A phenylalanine on one strand of the target, a FAS1 domain-containing protein, lends its aromatic ring to a largely greasy patch bordered by helices and glycine-bearing loops. Our binder, a nanobody, is modelled against this patch. Every structure and binding outcome here comes from computer prediction, and none has been measured.

Target sequence: MKVLRRSSIALLAVAALFTLSACSSEEEVAAPVEEAVALGTVVDVAVATPGFETLVAALTAAELVDVLALGGPFTVFAPTDDAFAALPAGVLEQLLLPSNKAALVKILTYHVIPGEIASSAVQDGEVPTAEGQSVTLATMGGVTVNGANVVTADVLADNGVIHAIDAVILPPDVKLSSLAKKQFLMVEAISLSRGGLFLIKLQDRIQR

Starting nanobody: EVQLVESGGGLVQAGGSLRLSCVASGITEPLLWMAWYRQPPGNERDWVATIWNQYTNYADSVKGRFTVSRDNAKNTLYLQMNSLEPEDTATYYCWDAMRRIWGQGTLVTVSS

A model of the two together, with the target as the first chain:
Amino acid sequence: MKVLRRSSIALLAVAALFTLSACSSEEEVAAPVEEAVALGTVVDVAVATPGFETLVAALTAAELVDVLALGGPFTVFAPTDDAFAALPAGVLEQLLLPSNKAALVKILTYHVIPGEIASSAVQDGEVPTAEGQSVTLATMGGVTVNGANVVTADVLADNGVIHAIDAVILPPDVKLSSLAKKQFLMVEAISLSRGGLFLIKLQDRIQR
Amino acid sequence: EVQLVESGGGLVQAGGSLRLSCVASGITEPLLWMAWYRQPPGNERDWVATIWNQYTNYADSVKGRFTVSRDNAKNTLYLQMNSLEPEDTATYYCWDAMRRIWGQGTLVTVSS
Repeated sequence: MKVLRRSSIALLAVAALFTLSACSSEEEVAAPVEEAVALGTVVDVAVATPGFETLVAALTAAELVDVLALGGPFTVFAPTDDAFAALPAGVLEQLLLPSNKAALVKILTYHVIPGEIASSAVQDGEVPTAEGQSVTLATMGGVTVNGANVVTADVLADNGVIHAIDAVILPPDVKLSSLAKKQFLMVEAISLSRGGLFLIKLQDRIQR
Repeated sequence: EVQLVESGGGLVQAGGSLRLSCVASGITEPLLWMAWYRQPPGNERDWVATIWNQYTNYADSVKGRFTVSRDNAKNTLYLQMNSLEPEDTATYYCWDAMRRIWGQGTLVTVSS
């Protein structure tokens, strides 16, 4: 009946350490394990989220889906379908043409910045984009990017974070006016076609 | 510990060419998103060119004259600079966007 307690005390001390502190600490870490559920890439999340159908179509036409699946983490300022609808009439249709792919890529890559930046971690200032030119982030009264408001923040993906914005942001050297002008002329010609007289005048100009 | 080291700068006559290199050391993953910046004497650092995967973009002032490229087997980013002008005089910096690190810079001087 010798001091089995010295061996028992050593075993109890080890058991107490494992049962009380180690388990609790690991269970605190285990709470984040719910994030191990595969969210997919920023594109996969955009596909699964209502309100990004136009963005997904634009990324597909620009051939950026696979590009955004590689690397990261990214922060994507994703225009909603309503944001795209606020573009001048016909502009989106023109940008989706294969002949305008370079302009589409330029615009879409302007919406991507490096790092996984939660809305709470945004700091005021200029940040370079995948397009190369910078955007201005601001936090007064909510998060904005070049004045576009973040309307839904912190949509998580495995390779980054998505912030939905209420406007399409444009690189400073992109001109939309020529595309809108072309679409406007086509619409005006159609609406006057029943008058007959306008079509005659249009053909006289074209013949010249 | 990841480091970027630029090289290939020097003195060149207007209309000449230089090729800058940026070697990345201590990396285990490919160079996916890289850029070149330049700082003219007494001025702010200006964007020059970006490469992201296969896509490239250039500042208007260098389009058609400069070409960015990458060799992932050598962990090296390049900037081919043709038709150099005195306004191209600057210290050129390599930037790794994913790791958010800068190189030390290489000086390019273009004499008229």

Numbering runs sequentially along each chain and follows no antibody scheme. The phenylalanine is the target's F74. Each trial makes one replacement in the current lead, which at first is the starting nanobody.

## Trial 1: position 57

Can you tell me whether N to K at position 57 improves this binder's affinity for the target? No, predicted affinity drops sharply. The binder's N57, in CDR2, hydrogen-bonds to the backbone of the target's E131, while the lysine variant has no reliable docked position. A positive charge near a glutamate sounds attractive, but the existing bond is to the main chain, and a long, flexible lysine probably cannot reproduce the geometry of a short amide. N57 stays.

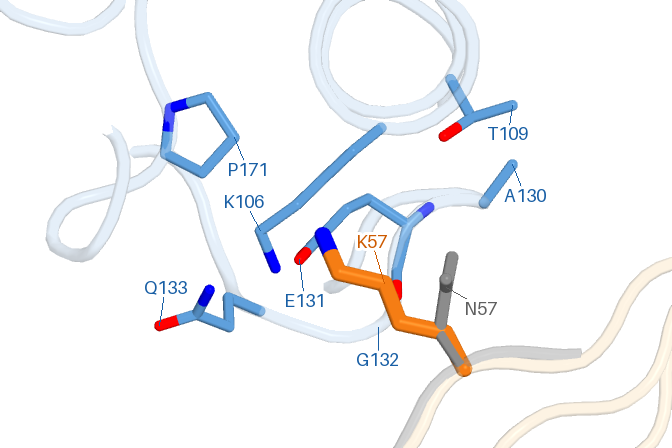
N to K at position 57, laid onto the earlier pose near the target's E131 and G132, with the old side chain gray, the new one orange and target residues blue. Dashes in these pictures mark polar contacts in a single prediction; the text goes by what most predictions agree on, which may be fewer bonds.

## Trial 2: position 32

Does L to R at position 32 give better affinity than the current lead has? No, it is predicted to be poorer. The binder's L32, in CDR1, rests against the target's L70. With arginine the complex cannot be modelled with confidence, perhaps because a charged group is unwelcome beside this nonpolar surface. We keep leucine.

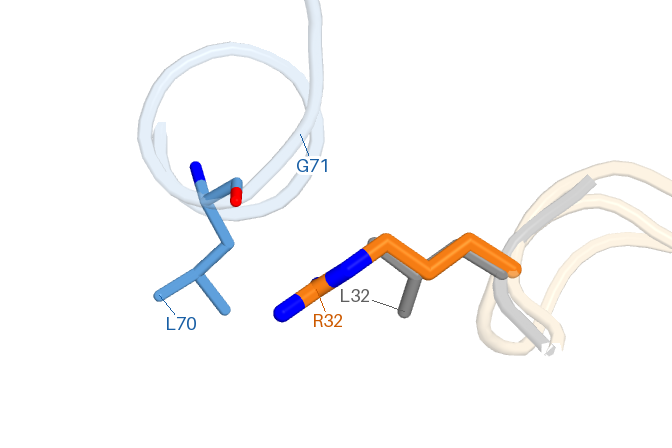
L to R at position 32, beside the target's L70 and G71.

## Trial 3: position 98

Compared with the current lead, does M to Y at position 98 improve binding? No, computed binding declines. The binder's M98, in CDR3, lies against the target's G72, F74 and P114. Tyrosine touches only G72, adding a hydrogen bond to its backbone. Elsewhere the binder's R100 gains a bond to the backbone of the target's P114, and its W52 loses the target's V112.

Two new hydrogen bonds apparently do not repay the lost packing, which a flexible methionine may manage better than a rigid ring. M98 remains.

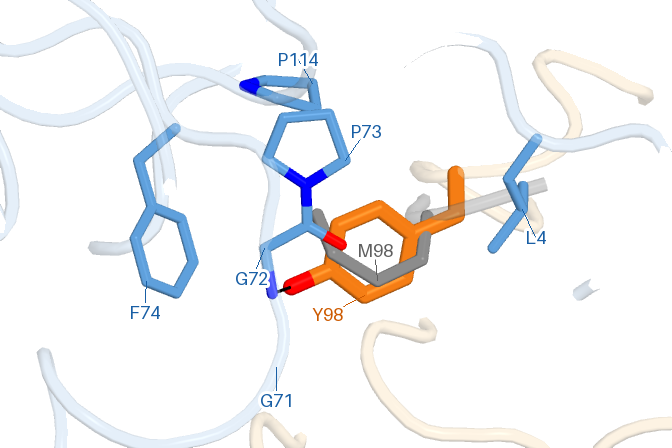
M to Y at position 98, with the target's G72, P73, F74 and P114.

## Trial 4: position 32

Good or bad for binding: L to T at position 32? Bad, according to the prediction. Where leucine meets the target's L70, the threonine variant yields no dependable arrangement to inspect. Threonine is shorter and carries a hydroxyl, so this result and the arginine one suggest that the position prefers nonpolar side chains. The current lead is unchanged.

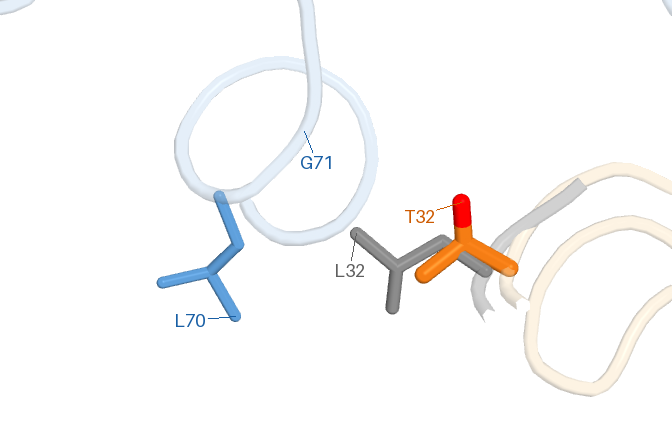
L to T at position 32, near the target's L70 and G71.

## Trial 5: position 55

Would you say that Y to F at position 55 improves affinity? No, modelled affinity drops. The binder's Y55, in CDR2, hydrogen-bonds to the backbone of the target's E63 and leans on L64, V67 and V105. Phenylalanine removes only the hydroxyl, yet the placement of the binder becomes uncertain. Perhaps a ring this bulky earns its place here only when it also supplies that bond. The replacement is set aside.

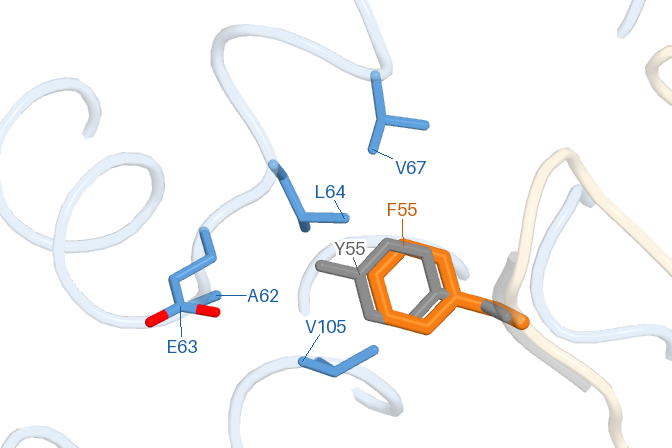
Y to F at position 55, among the target's E63, L64, V67 and V105.

## Trial 6: position 55

Does Y to V at position 55 give better affinity than the current lead has? Yes, the predicted affinity is far better. Valine gives up tyrosine's bond to the target's E63 and its contacts with L64 and V105, keeping only V67. Meanwhile the binder's M98 picks up the target's P73.

These contacts alone do not explain so large a gain. One possibility is that a compact, nonpolar side chain lets the binder settle against the helices more comfortably than either ring does. The V55 design becomes the current lead.

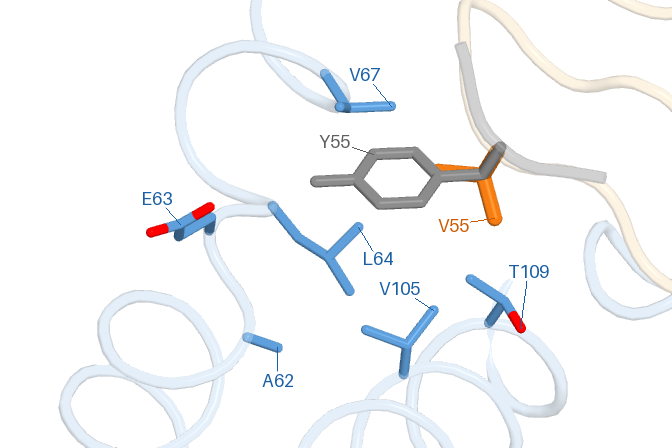
Y to V at position 55, with the target's E63, L64, V67 and V105.

## Trial 7: position 50

Set beside the current lead, does the version with T to I at position 50 bind better? No, predicted binding declines steeply. The binder's T50, in CDR2, only grazes the target's A130, E131 and G132, and the isoleucine variant finds no convincing fit. Light contact need not mean spare room: the larger side chain may crowd this loop, or the threonine hydroxyl may be missed. T50 stays.

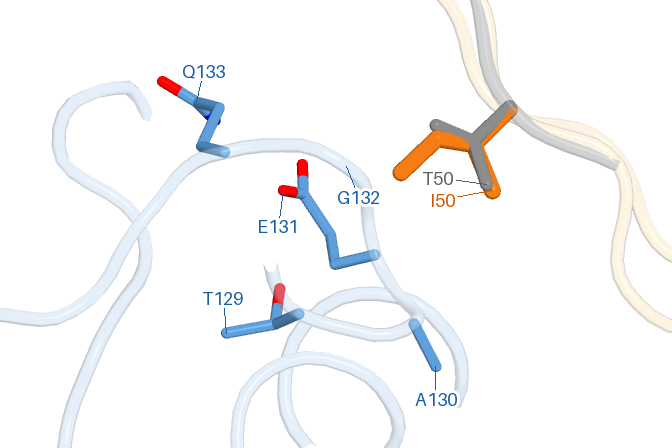
T to I at position 50, laid onto the earlier pose beside the target's A130, E131 and G132.

## Trial 8: position 32

Is L to M at position 32 good or bad for binding? Neither, as the computed result is about the same. Leucine touches the target's L70, whereas methionine holds no consistent contact. The binder's W47 gains packing on the target's E131, and its N57 swaps a hydrogen bond with the E131 backbone for one with T109.

The L70 contact therefore seems dispensable, at least when the side chain remains nonpolar. With nothing gained overall, the current lead keeps L32.

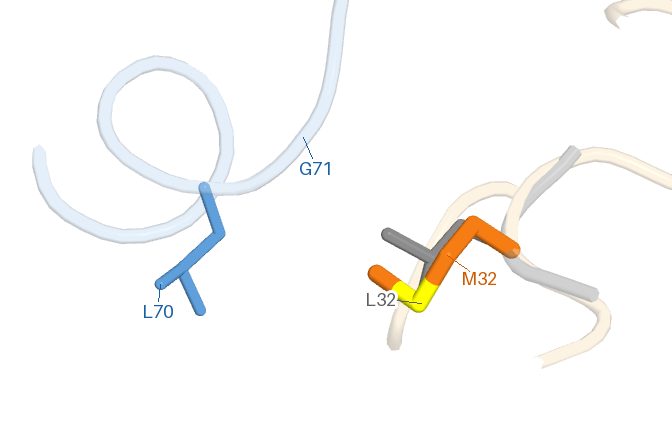
L to M at position 32, shown with the target's L70 and G71.

## Trial 9: position 32

Can you say whether L to F at position 32 improves affinity? Yes, predicted affinity improves. In place of leucine's contact with the target's L70, phenylalanine reaches V67, G71 and F74. The binder's T50, V55 and W95 gain packing on the target's G132, V105 and P114 respectively, while its W52 loses V112 and its M98 loses P73.

A flat ring can lie close over a glycine and meet another aromatic ring, which plausibly ties CDR1 into the central patch. F32 joins V55 in the current lead.

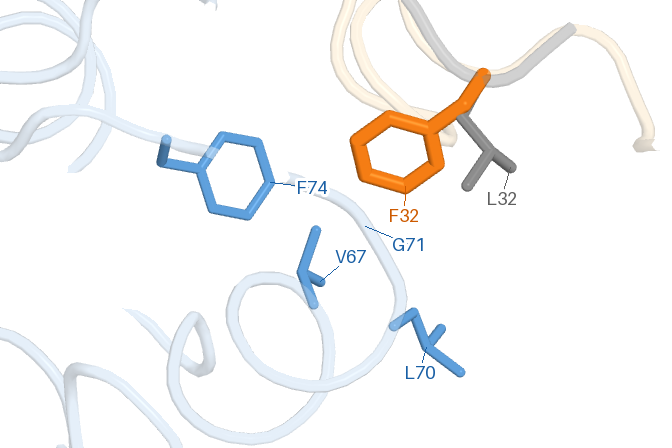
L to F at position 32, with the target's V67, L70, G71 and F74.

## Trial 10: position 33

Does W to Y at position 33 give the binder better affinity than the current lead? No, it is expected to be much poorer. The binder's W33, in CDR1, spans the target's F74, V112, I113, P114, T129 and A130. With tyrosine, no trustworthy complex emerges. A single ring probably covers too little of this broad surface, and it brings a hydroxyl into mostly nonpolar surroundings. W33 is retained.

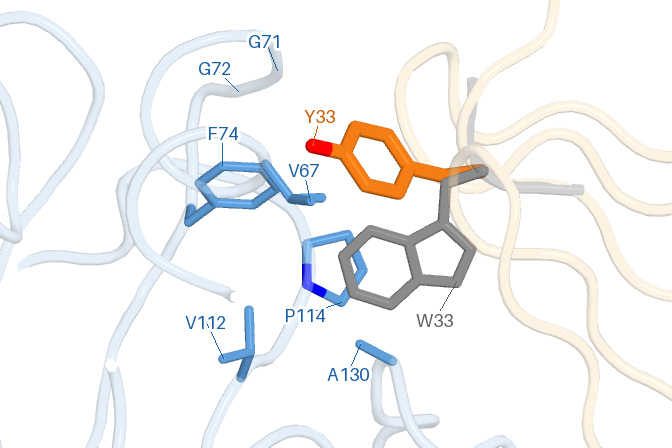
W to Y at position 33, laid onto the earlier pose by the target's F74, V112, P114 and A130.

## Trial 11: position 52

Against the current lead, does W to R at position 52 improve binding? No, modelled binding falls a long way. The binder's W52, in CDR2, nestles among the target's L64, V67, L68, F74, T109 and A130, while the arginine variant has no well-defined pose. None of those neighbours offers a negative charge, so burying arginine among them would likely be costly. The current lead stands.

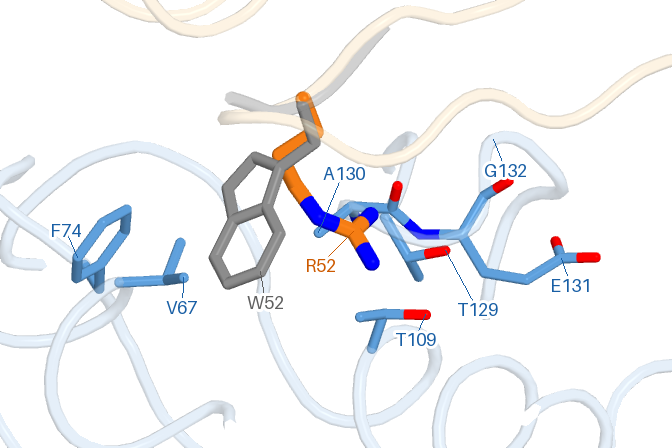
W to R at position 52, laid onto the earlier pose near the target's V67, F74, T109 and A130.

## Trial 12: position 33

Good or bad for binding: W to F at position 33? Very bad, the prediction says. Tryptophan bridges from the target's F74 and P114 to T129 and A130, and phenylalanine, like tyrosine, leaves the docking unresolved. Since phenylalanine has no hydroxyl, that group cannot be the whole trouble with tyrosine. The size and shape of tryptophan's double ring seem to matter, and we keep it.

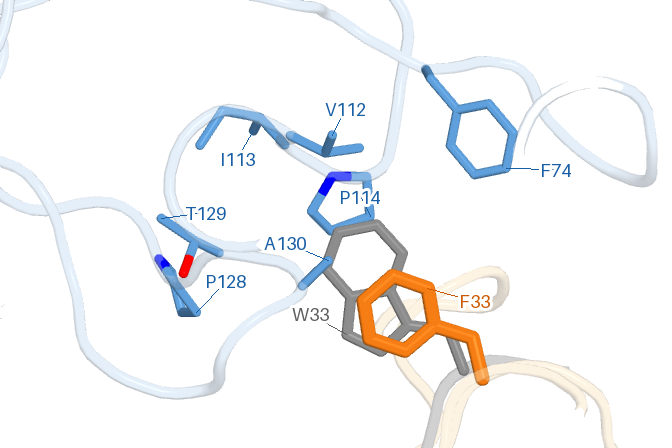
W to F at position 33, among the target's F74, V112, I113, P114, T129 and A130.

## Trial 13: position 55

Could you tell me whether V to G at position 55 improves affinity? No, computed affinity drops heavily. In the current lead the binder's V55 touches the target's V105, whereas the glycine variant cannot be placed with any assurance. Glycine removes the side chain and frees the backbone, so it may cost both packing and the shape of CDR2. Smaller helps only up to a point, it seems, and V55 stays.

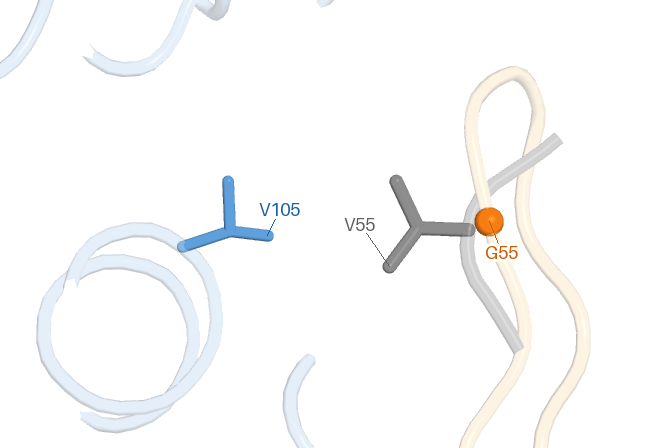
V to G at position 55, laid onto the earlier pose next to the target's V105.

## Trial 14: position 32

Does F to W at position 32 bring better affinity than the current lead has? No, the prediction is poorer affinity. Tryptophan keeps the target's G71 and F74 but trades V67 for L70. The binder's W47 and D60 gain contact with the target's E131 and D173 respectively, the latter a meeting of like charges.

The packing that the binder's T50, V55 and W95 gained with phenylalanine is lost, which suggests that the larger ring nudges the whole binder out of its seat. F32 remains.

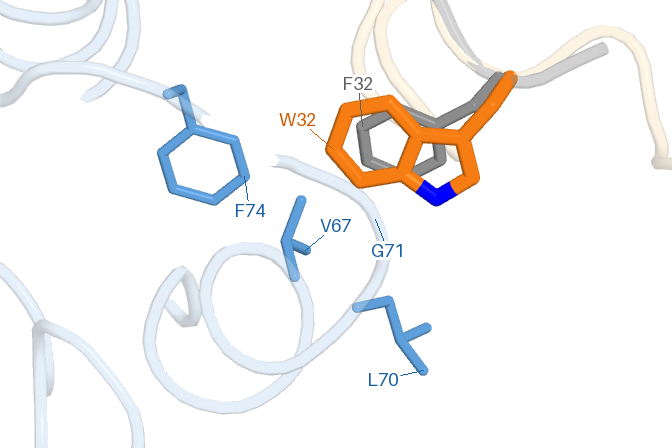
F to W at position 32, with the target's V67, L70, G71 and F74.

## Trial 15: position 52

Compared with the current lead, does the version with W to F at position 52 bind better? Yes, predicted binding improves. Phenylalanine keeps tryptophan's contacts with the target's V67, L68, F74, T109 and A130, giving up only L64. The binder's F32 also loses the target's V67.

Lost contacts do not account for an improvement, but the smaller ring may fit the hollow with less strain while staying nonpolar, as arginine does not. F52 is carried forward.

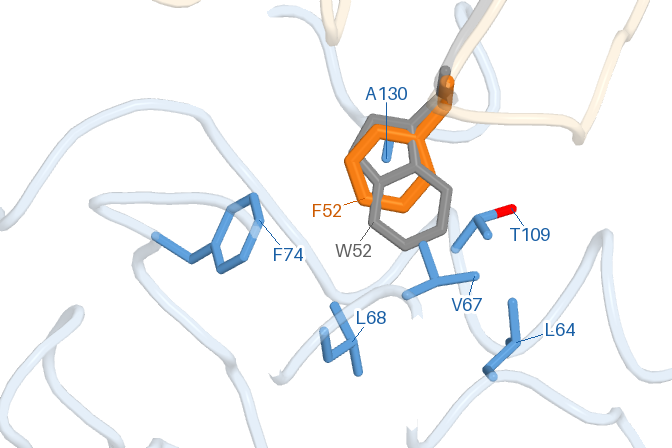
W to F at position 52, among the target's L64, V67, L68, F74, T109 and A130.

## What the target wants

The best design overall combines Y to V at position 55, L to F at position 32 and W to F at position 52. It is predicted to bind far better than the starting nanobody, and its interface is modelled with confidence.

Final nanobody: EVQLVESGGGLVQAGGSLRLSCVASGITEPLFWMAWYRQPPGNERDWVATIFNQVTNYADSVKGRFTVSRDNAKNTLYLQMNSLEPEDTATYYCWDAMRRIWGQGTLVTVSS

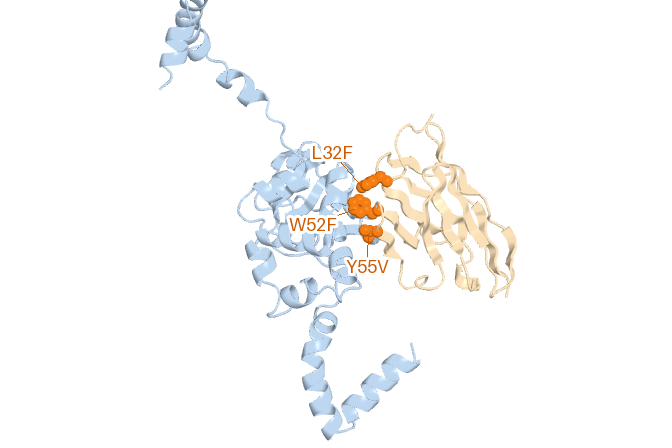
The whole final complex, with the target pale blue, the binder pale orange and the side chains that differ from the start as orange spheres.

The predictions favor three aromatic binder residues gathered around the target's F74, each sized to its place. Position 33 wants tryptophan, reaching across to the target's P114 and A130. Positions 32 and 52 do best with phenylalanine, the first over the target's G71 and the second against V67 and L68.

Around that core, they favor a compact valine at binder position 55, threonine at 50, asparagine at 57 for its bond to the target's E131 backbone, and methionine at 98 beside the target's G72 and P114. The binder's W47, W95, A97 and R100 also meet the target, though none is tested, and neither is the possible repulsion between its D60 and the target's D173.

The choices to avoid, on these predictions, are positive charges at binder positions 32, 52 and 57, threonine or tryptophan at 32, a single ring at 33, isoleucine at 50, a ring or glycine at 55, and tyrosine at 98. Above all, the modelled target rewards nonpolar side chains of the proper size more than extra bulk or extra hydrogen bonds.